# Mutating a nanobody against a TlpA family reductase

The target was a TlpA family protein disulfide reductase from Aquimarina, possibly a single domain of it.

Target sequence: MKIKFLPYVLFLVTFLSNAQTNNTALKVGDEFPYFELETIDGHTVTSDDIRGKLVFFNLWFIHCKPCIDELPELNTLKDHYEDDVIFISATFENESDVKQFLLHTKFNFEYIATDAGPFLKNQIGNISYPKNFIIDYDGTIKAIKGGLPVKTVTTLDNKIVKKKSDYTYFARYLDDLINY

The binder was a 125-residue nanobody, numbered sequentially along its chain, as was the target.

Starting design: QVQLVESGGGLVQTGGSLRLSCAASGRTDDIYVMGWFRQAPGKEREFVSSIKFSIDLTFYANSVKGRFTISRDNAKNTVYLQMNSLKAEDTAVYYCAAAIEKISGFYPESEYAYWGQGTQVTVSS

Backbone model:
């Protein structure tokens, strides 16, 4: 009867958290990256705070004209969905500059995160602005959208003009998720 | 009008826990947010935590995040503050407050129209 002595050598597999920049662009179906962000009022919002909830996550900066041009429609979207959806924005701009900007610009989101440069660089990666993520109840990305599209319309007096889409461009993705 | 009554304060050693309660009565249907503030001797009153009632959205001061948890019981119009890993710097009078005006985002102290009388929390070594 041979008793085999099992080697008790603990193979320490250290999971080194490599500081690699994620070069793979986020896509629909991916889990939205973990975040821990400082908000405009000096508070912190984290992935845990939004667990199990629908989220509209906006990326912007102060001198981004299309970001600023869409804010009225984002405010309207927020007003329609505030009882069902969490609205978060993040910018690399510092708290002081954002506070100064918001003295003259309405932005009604629950969380306006500032100083988010490291998150944007390391977790989001290289993107064009604005960028809007719609995040499902399970934390997966349902939609990734840029700014509101501009469309060409013909007026009643037969002039051709460009008209920006309204908040309903985003609302259809939220409605699909809320109703299911 | 809204009336707020805090309870659950007391003396606890460093590393201990306390659970504060705030019972709201009166016109409680008008409440959008309830929150906790604290004031240590010789210091200004500071925000601790709040909860927006529509989707139970929570906010925390950085000094308490990860240690304190706010929650509510919808049936009783009661908000709780579970305080864990208490430190000497948590020693203060804790106030419950309620806001009845709907605003976007975080509710600064000036938005809270109704206040409780406060409950003392003392953390000793």
């Amino acid at each position: 009867m041979k008793i085999k002595f099992l080697p008790y050598v603990l193979f320490l597999v250290t999971f080194l958290s490599n500081a690699q920049t994620n070069n793979t662009a986020l896509k629909v179906g991916d889990e939205f990256p973990y975040f821990e962000l400082e908000t405009i009022d000096g508070h912190t919002v984290t992935s845990d705070d939004i667990r199990g909830k629908l989220v509209f996550f906006n990326l912007w900066f102060i001198h981004c004209k299309p970001c600023i041009d869409e804010l009225p429609e984002l405010n309207t979207l927020k007003d329609h969905y505030e009882d069902d959806v969490i609205f978060i924005s993040a910018t690399f701009e510092n708290e002081s500059d954002v506070k100064q900007f918001l003295l003259h610009t309405k932005f009604n989101f629950e969380y306006i995160a500032t100083d988010a440069g490291p998150f944007l660089k390391n977790q989001i990666g290289n993107i064009s602005y604005p960028k809007n993520f719609i995040i499902d109840y399970d934390g997966t990305i349902k939609a990734i959208k840029g700014g509101l599209p501009v469309k060409t319309v013909t007026t009643l007096d037969n002039k051709i003009v460009k008209k920006k889409s309204d908040y309903t461009y985003f609302a259809r993705y939220l409605d699909d998720l809320i109703n299911y | 009008q809204v009336q707020l009554v805090e309870s659950g304060g007391g003396l606890v050693q460093t590393g201990g826990s306390l659970r504060l309660s705030c019972a709201a009565s009166g016109r409680t249907d008008d409440i959008y947010v309830m929150g906790w503030f604290r004031q240590a001797p010789g210091k200004e009153r500071e925000f601790v935590s709040s909860i927006k009632f529509s989707i139970d959205l929570t906010f925390y001061a950085n000094s308490v995040k990860g240690r304190f948890t706010i929650s509510r019981d919808n049936a009783k119009n009661t908000v709780y503050l579970q305080m864990n890993s208490l430190k000497a710097e948590d020693t203060a009078v804790y106030y419950c407050a309620a806001a009845i005006e709907k605003i976007s985002g975080f509710y600064p102290e000036s938005e809270y129209a109704y206040w409780g009388q406060g409950t003392q929390v003392t953390v000793s070594s």

The site on the target comprised a strand running from G42 to T46, strand residues I86 and Y111, helical residues D49, K78 and D79, and loops carrying D41, E82 to V85 and N108 to E110. All structures and effects on binding described here came from computation, with none measured at the bench. Each step mutated the best design so far, called the template.

## 1. Y32R

Y32R gave a binder predicted to be tighter than the starting design. The CDR1 tyrosine had made no steady contact, whereas arginine formed salt bridges with the target's E82 and D83, suggesting that a long, positive side chain suited this acidic loop.

The binder's K52 also gained a salt bridge and a backbone hydrogen bond to target E82, and its G105 paired backbones with target N108, although its D56 lost a hydrogen bond to target K53. This variant became the template.

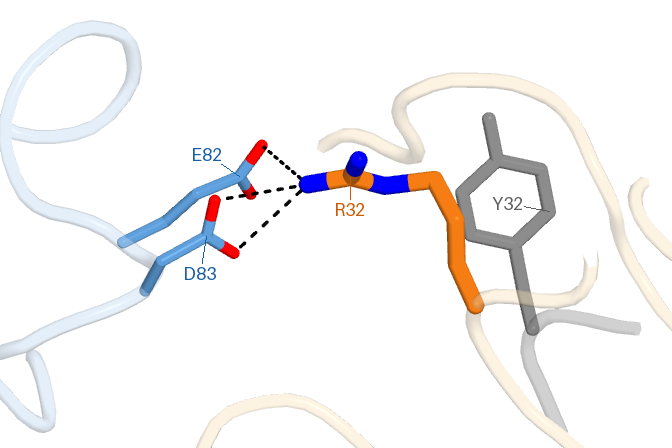
Y32R beside target E82 and D83, with the old side chain gray, the new one orange and target residues blue. Throughout, dashed lines are the polar contacts of just the one model drawn; the text goes by what most predictions agree on, which may be fewer bonds.

## 2. K102Q

With K102Q, predicted binding went down. The CDR3 lysine had both rested against the target's E82 and formed a salt bridge with it. Glutamine kept only the packing, and the binder's G105 lost its backbone bond to target N108. The missing charge was the likely cost, and lysine stayed.

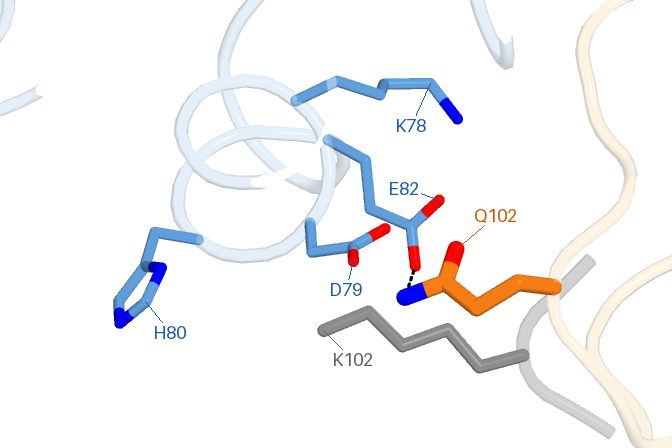
K102Q with target K78, D79, H80 and E82.

## 3. I103D, S104D and G105W

For I103D, S104D and G105W together, modelled binding suffered badly. In CDR3, I103 had only brushed the target's K78 and E82, S104 had grazed its K78 and N108, and G105 had bonded to its N108 backbone. The variant could not be placed reliably and was dropped. New acids near target E82 or tryptophan's bulk might have been responsible, but the effects could not be separated.

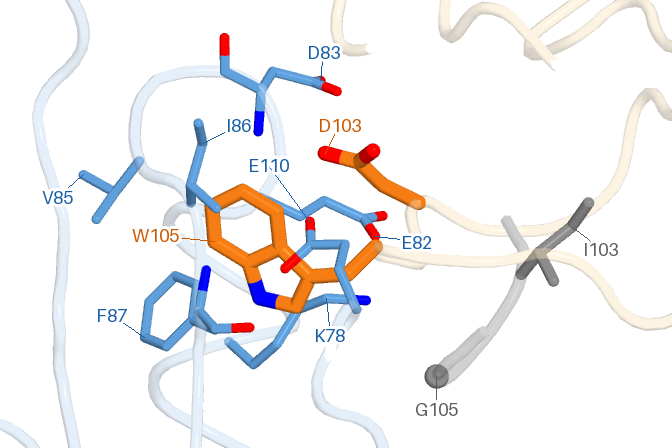
G105W and I103D laid onto the template's pose, near target K78, E82, D83 and E110.

## 4. F106G

Once F106G was introduced, the binder was predicted to be neither tighter nor weaker. This CDR3 phenylalanine had bonded to target F109 through the backbone, while glycine only skimmed target D41 and E110. The bond between binder G105 and target N108 also disappeared. The ring apparently contributed little here, but without a gain the template stood.

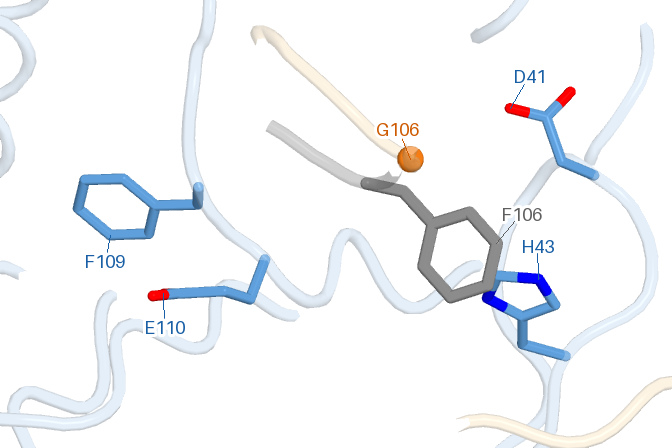
F106G with target D41, H43, F109 and E110.

## 5. L57W and F59L

L57W with F59L left a binder expected to be far looser than the template. Both positions lay in CDR2, where L57 had packed against the target's I86, E110 and Y111, and F59 against the latter two. No dependable binding mode emerged, and the pair was discarded. Since both replacements were hydrophobic, this patch may have required a particular shape.

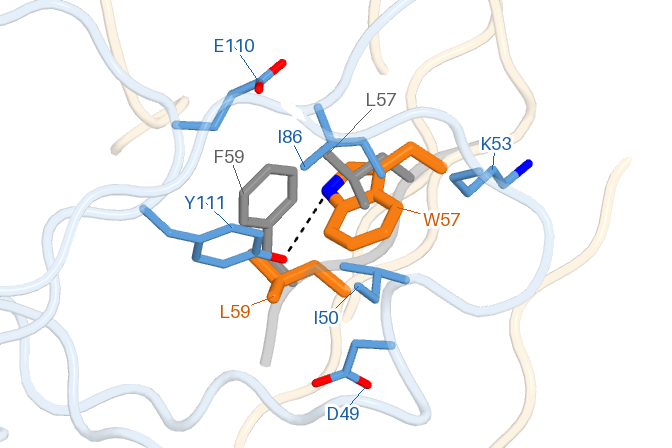
L57W and F59L near target I86, E110 and Y111.

## 6. K102D

Predicted binding fell steeply with K102D. Aspartate replaced the CDR3 lysine that had paired with the target's E82, and the complex no longer had a convincing arrangement. Reversing the charge cost more than removing it in step 2, plausibly because two carboxylates now repelled each other. Lysine was kept.

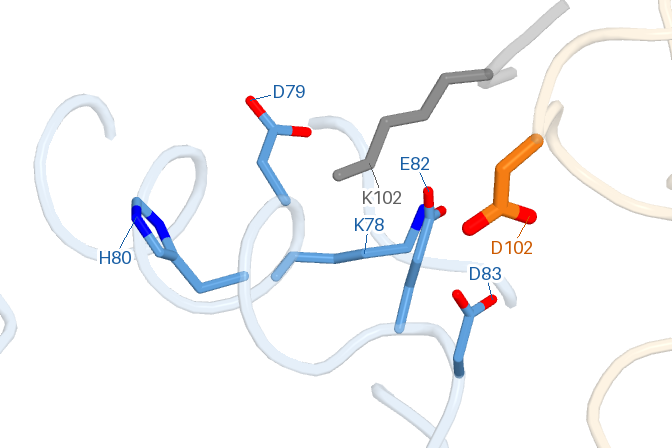
K102D laid onto the template's pose, near target K78, D79, E82 and D83.

## 7. R32T

As for R32T, computed binding suffered heavily. Threonine, short and neutral, could not reproduce the CDR1 arginine's salt bridges to target E82 and D83, and the binder's position became uncertain. This strengthened the case for arginine, which remained.

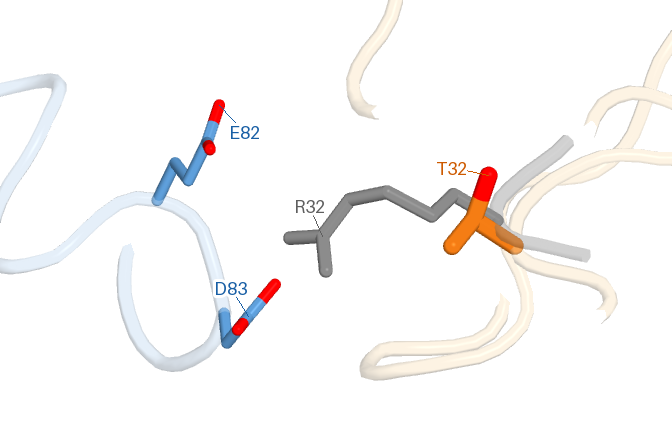
R32T beside target E82 and D83.

## 8. K52R and L57M

With K52R and L57M in place, the binder was predicted to be much weaker. In CDR2, K52 had formed salt bridges with target E82 and E110 and a hydrogen bond to the E82 backbone, despite lying near the positive target K78. Binder L57 had sat against target I86, E110 and Y111. Though both mutations were conservative, the variant found no reliable fit and was set aside, with neither singled out as the cause.

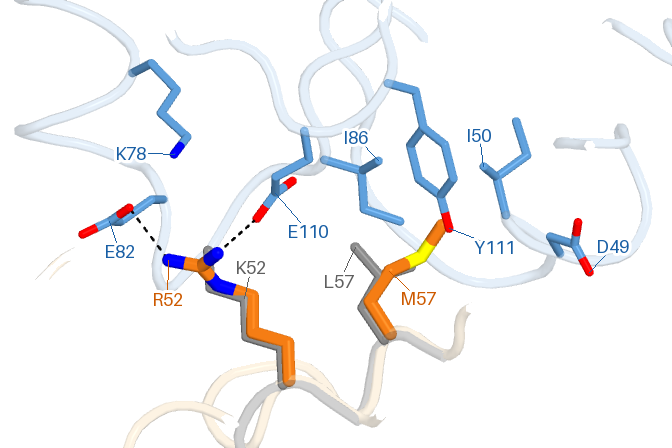
K52R and L57M near target K78, E82, I86, E110 and Y111.

## 9. L57K and K102R

L57K with K102R produced a binder modelled as far looser than the template, with no trustworthy placement. Arginine preserved the positive charge that had faced target E82, whereas lysine put a charge where leucine had packed against target I86, E110 and Y111. Chemistry made L57K the likelier culprit, though it was not tested alone. Neither mutation was kept.

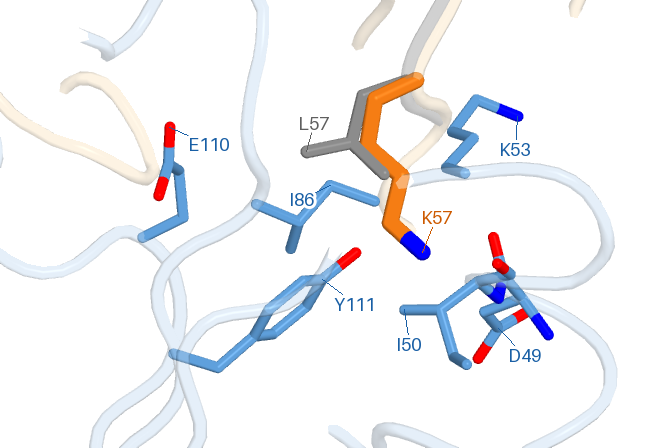
L57K laid onto the template's pose, near target K53, I86, E110 and Y111.

## 10. K52R

With K52R alone, expected binding dropped sharply, again without a settled arrangement. This mutation could therefore have accounted for step 8 by itself. The charge was unchanged, so perhaps arginine's broad guanidinium group did not fit where lysine had bridged target E82 and E110, close to target K78. The template kept its lysine.

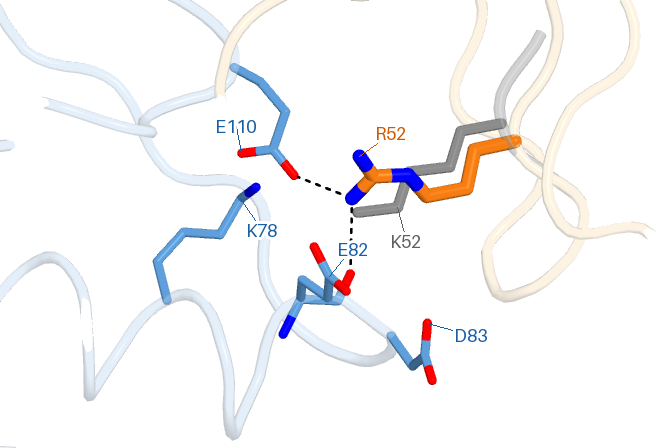
K52R with target K78, E82, D83 and E110.

## 11. T58L, K102R and S104N

For T58L, K102R and S104N together, predicted binding improved. In CDR3, R102 retained lysine's packing and salt bridge with target E82, while also reaching target D79, resting against it and bonding to its backbone. Binder N104, like the serine before it, made only glancing contacts. In CDR2, L58 preserved threonine's backbone hydrogen bond to target Y111.

The binder's F106 and Y107 gained packing against target E110 and H43, respectively, while its K65 lost packing on target T44 and its G105 lost the bond to target N108. Arginine's extra reach was a plausible explanation, but no mutation was isolated. All three entered the template.

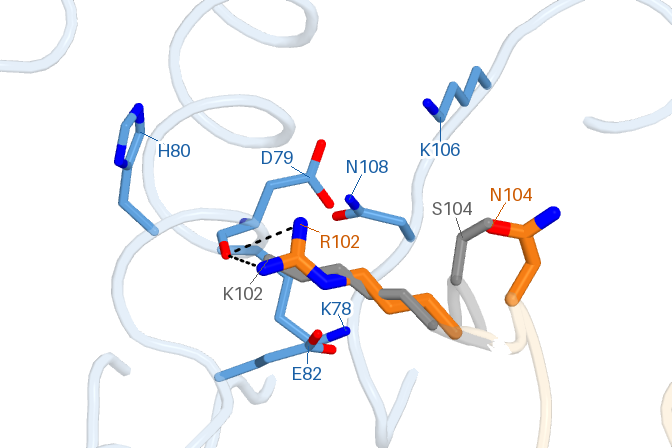
K102R and S104N near target K78, D79, E82, K106 and N108.

## 12. R32Y and F106Y

Once R32Y and F106Y were introduced, the binder became much weaker in the prediction. Restoring the CDR1 tyrosine removed the salt bridge to target E82 and left no steady contact there. In CDR3, Y106 lay against target H43, where phenylalanine had touched target E110.

The binder's K52 also lost its bonds to target E82, and its S54 a hydrogen bond to target D83. Gains elsewhere, including a salt bridge from binder R102 to target D83, evidently did not compensate, and the variant was dropped.

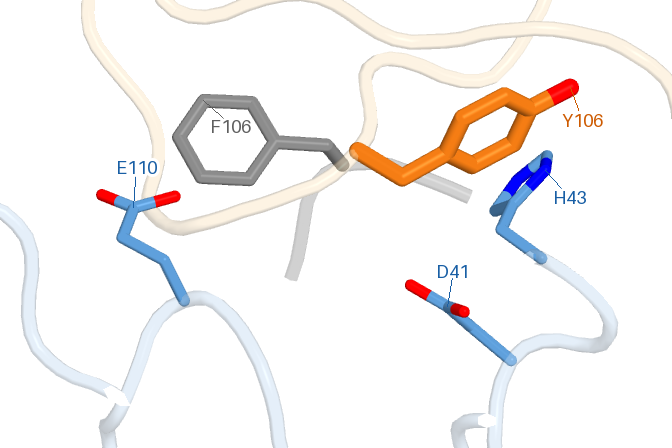
F106Y with target D41, H43 and E110.

## 13. R32N and F106L

R32N with F106L gave a binder predicted to be far looser than the template, and it could not be positioned with confidence. The mutations removed the charge paired with target E82 and the ring resting on target E110. Since that ring had been dispensable on an earlier template, losing arginine seemed the likelier cause. Neither was carried forward.

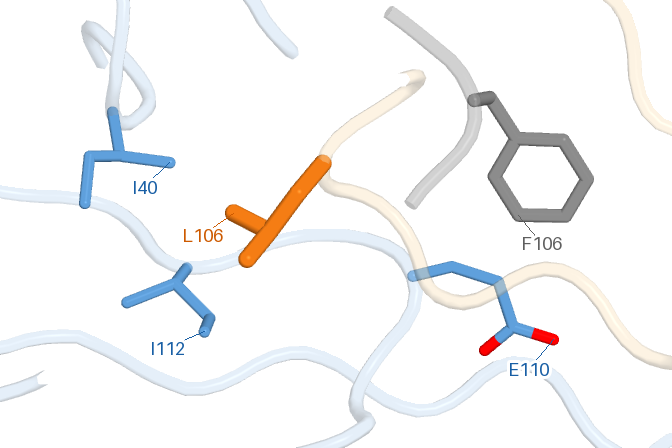
F106L laid onto the template's pose, near target I40, E110 and I112.

## 14. R32N and L58H

Modelled binding went down a long way with R32N and L58H. Binder N32 made no steady contact in place of the salt bridge to target E82, and H58 only grazed target Y111, losing leucine's backbone hydrogen bond. The binder's R102 exchanged its contacts with target D79 for a salt bridge to target D83, its F106 left target E110, and its N104 gained a hydrogen bond to target K78. Either mutation could have contributed, and the template was unchanged.

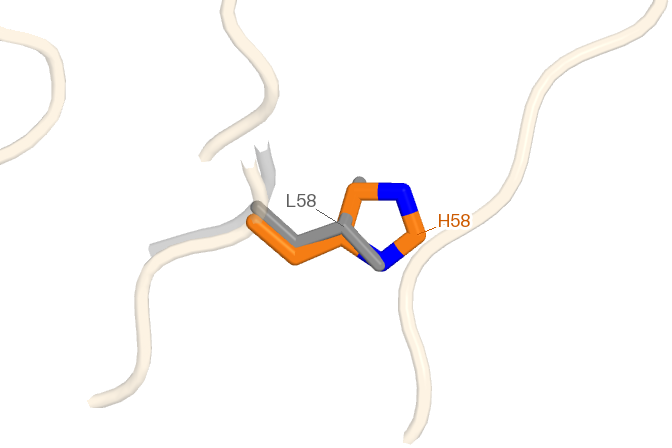
L58H, with no target residue close enough to be drawn.

## 15. G105N and F106Y

With G105N and F106Y, computed binding improved. In CDR3, G105 had had no steady contact, whereas asparagine hydrogen-bonded to target D41. Binder Y106 only brushed target E110, against which phenylalanine had packed. Binder N104 gained a hydrogen bond to target K78 and packing against target N108, while binder R102 lost its packing and backbone bond at target D79.

The new polar contacts might explain the gain, though neither mutation was tested alone. Tyrosine's acceptance here also pointed to R32Y as the likelier problem in step 12. Both mutations were kept.

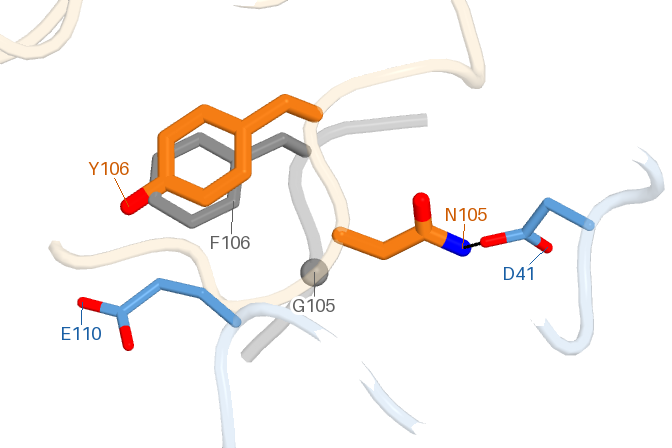
F106Y and G105N beside target D41 and E110.

## What this target wanted

The best design came from step 15 and carried Y32R, T58L, K102R, S104N, G105N and F106Y.

Final design: QVQLVESGGGLVQTGGSLRLSCAASGRTDDIRVMGWFRQAPGKEREFVSSIKFSIDLLFYANSVKGRFTISRDNAKNTVYLQMNSLKAEDTAVYYCAAAIERINNYYPESEYAYWGQGTQVTVSS

It was predicted to bind far better than the starting design, with moderate confidence in its interface.

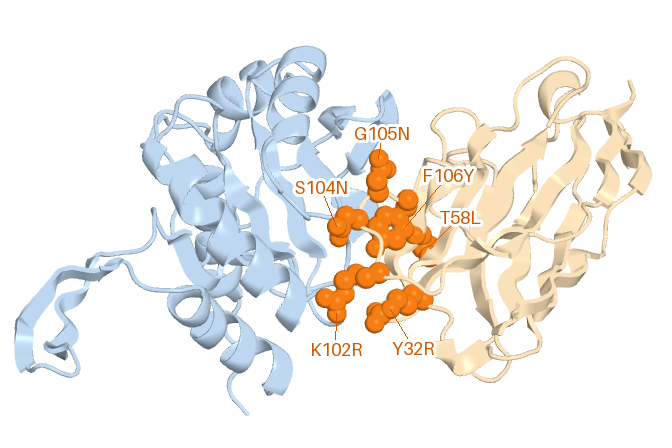
The final complex, with the target pale blue, the binder pale orange and side chains that differ from the start as orange spheres.

Above all, the predictions favored positive binder residues around the target's E82. Position 52 preferred lysine, bridging target E82 and E110, while position 102 accepted lysine or arginine, the latter finally bridging target D79 and E82. Every replacement of binder R32 accompanied a large predicted loss, although its own salt bridges were not among the final contacts.

The favored designs also kept binder L57 against target I86, E110 and Y111, with binder F59 on that same tyrosine. Neutral, polar asparagines at binder 104 and 105 reached target K78 and D41, while position 106 appeared more tolerant. Framework residues N62 and K65, never mutated, held target T44, with the lysine also bridging to target D49.

The predictions argued against neutral or acidic residues at binder 102 and against arginine at 52. Less certainly, since these were only tried in combination, they disfavored replacing binder L57 or loading CDR3 positions 103 to 105 with acids and bulk.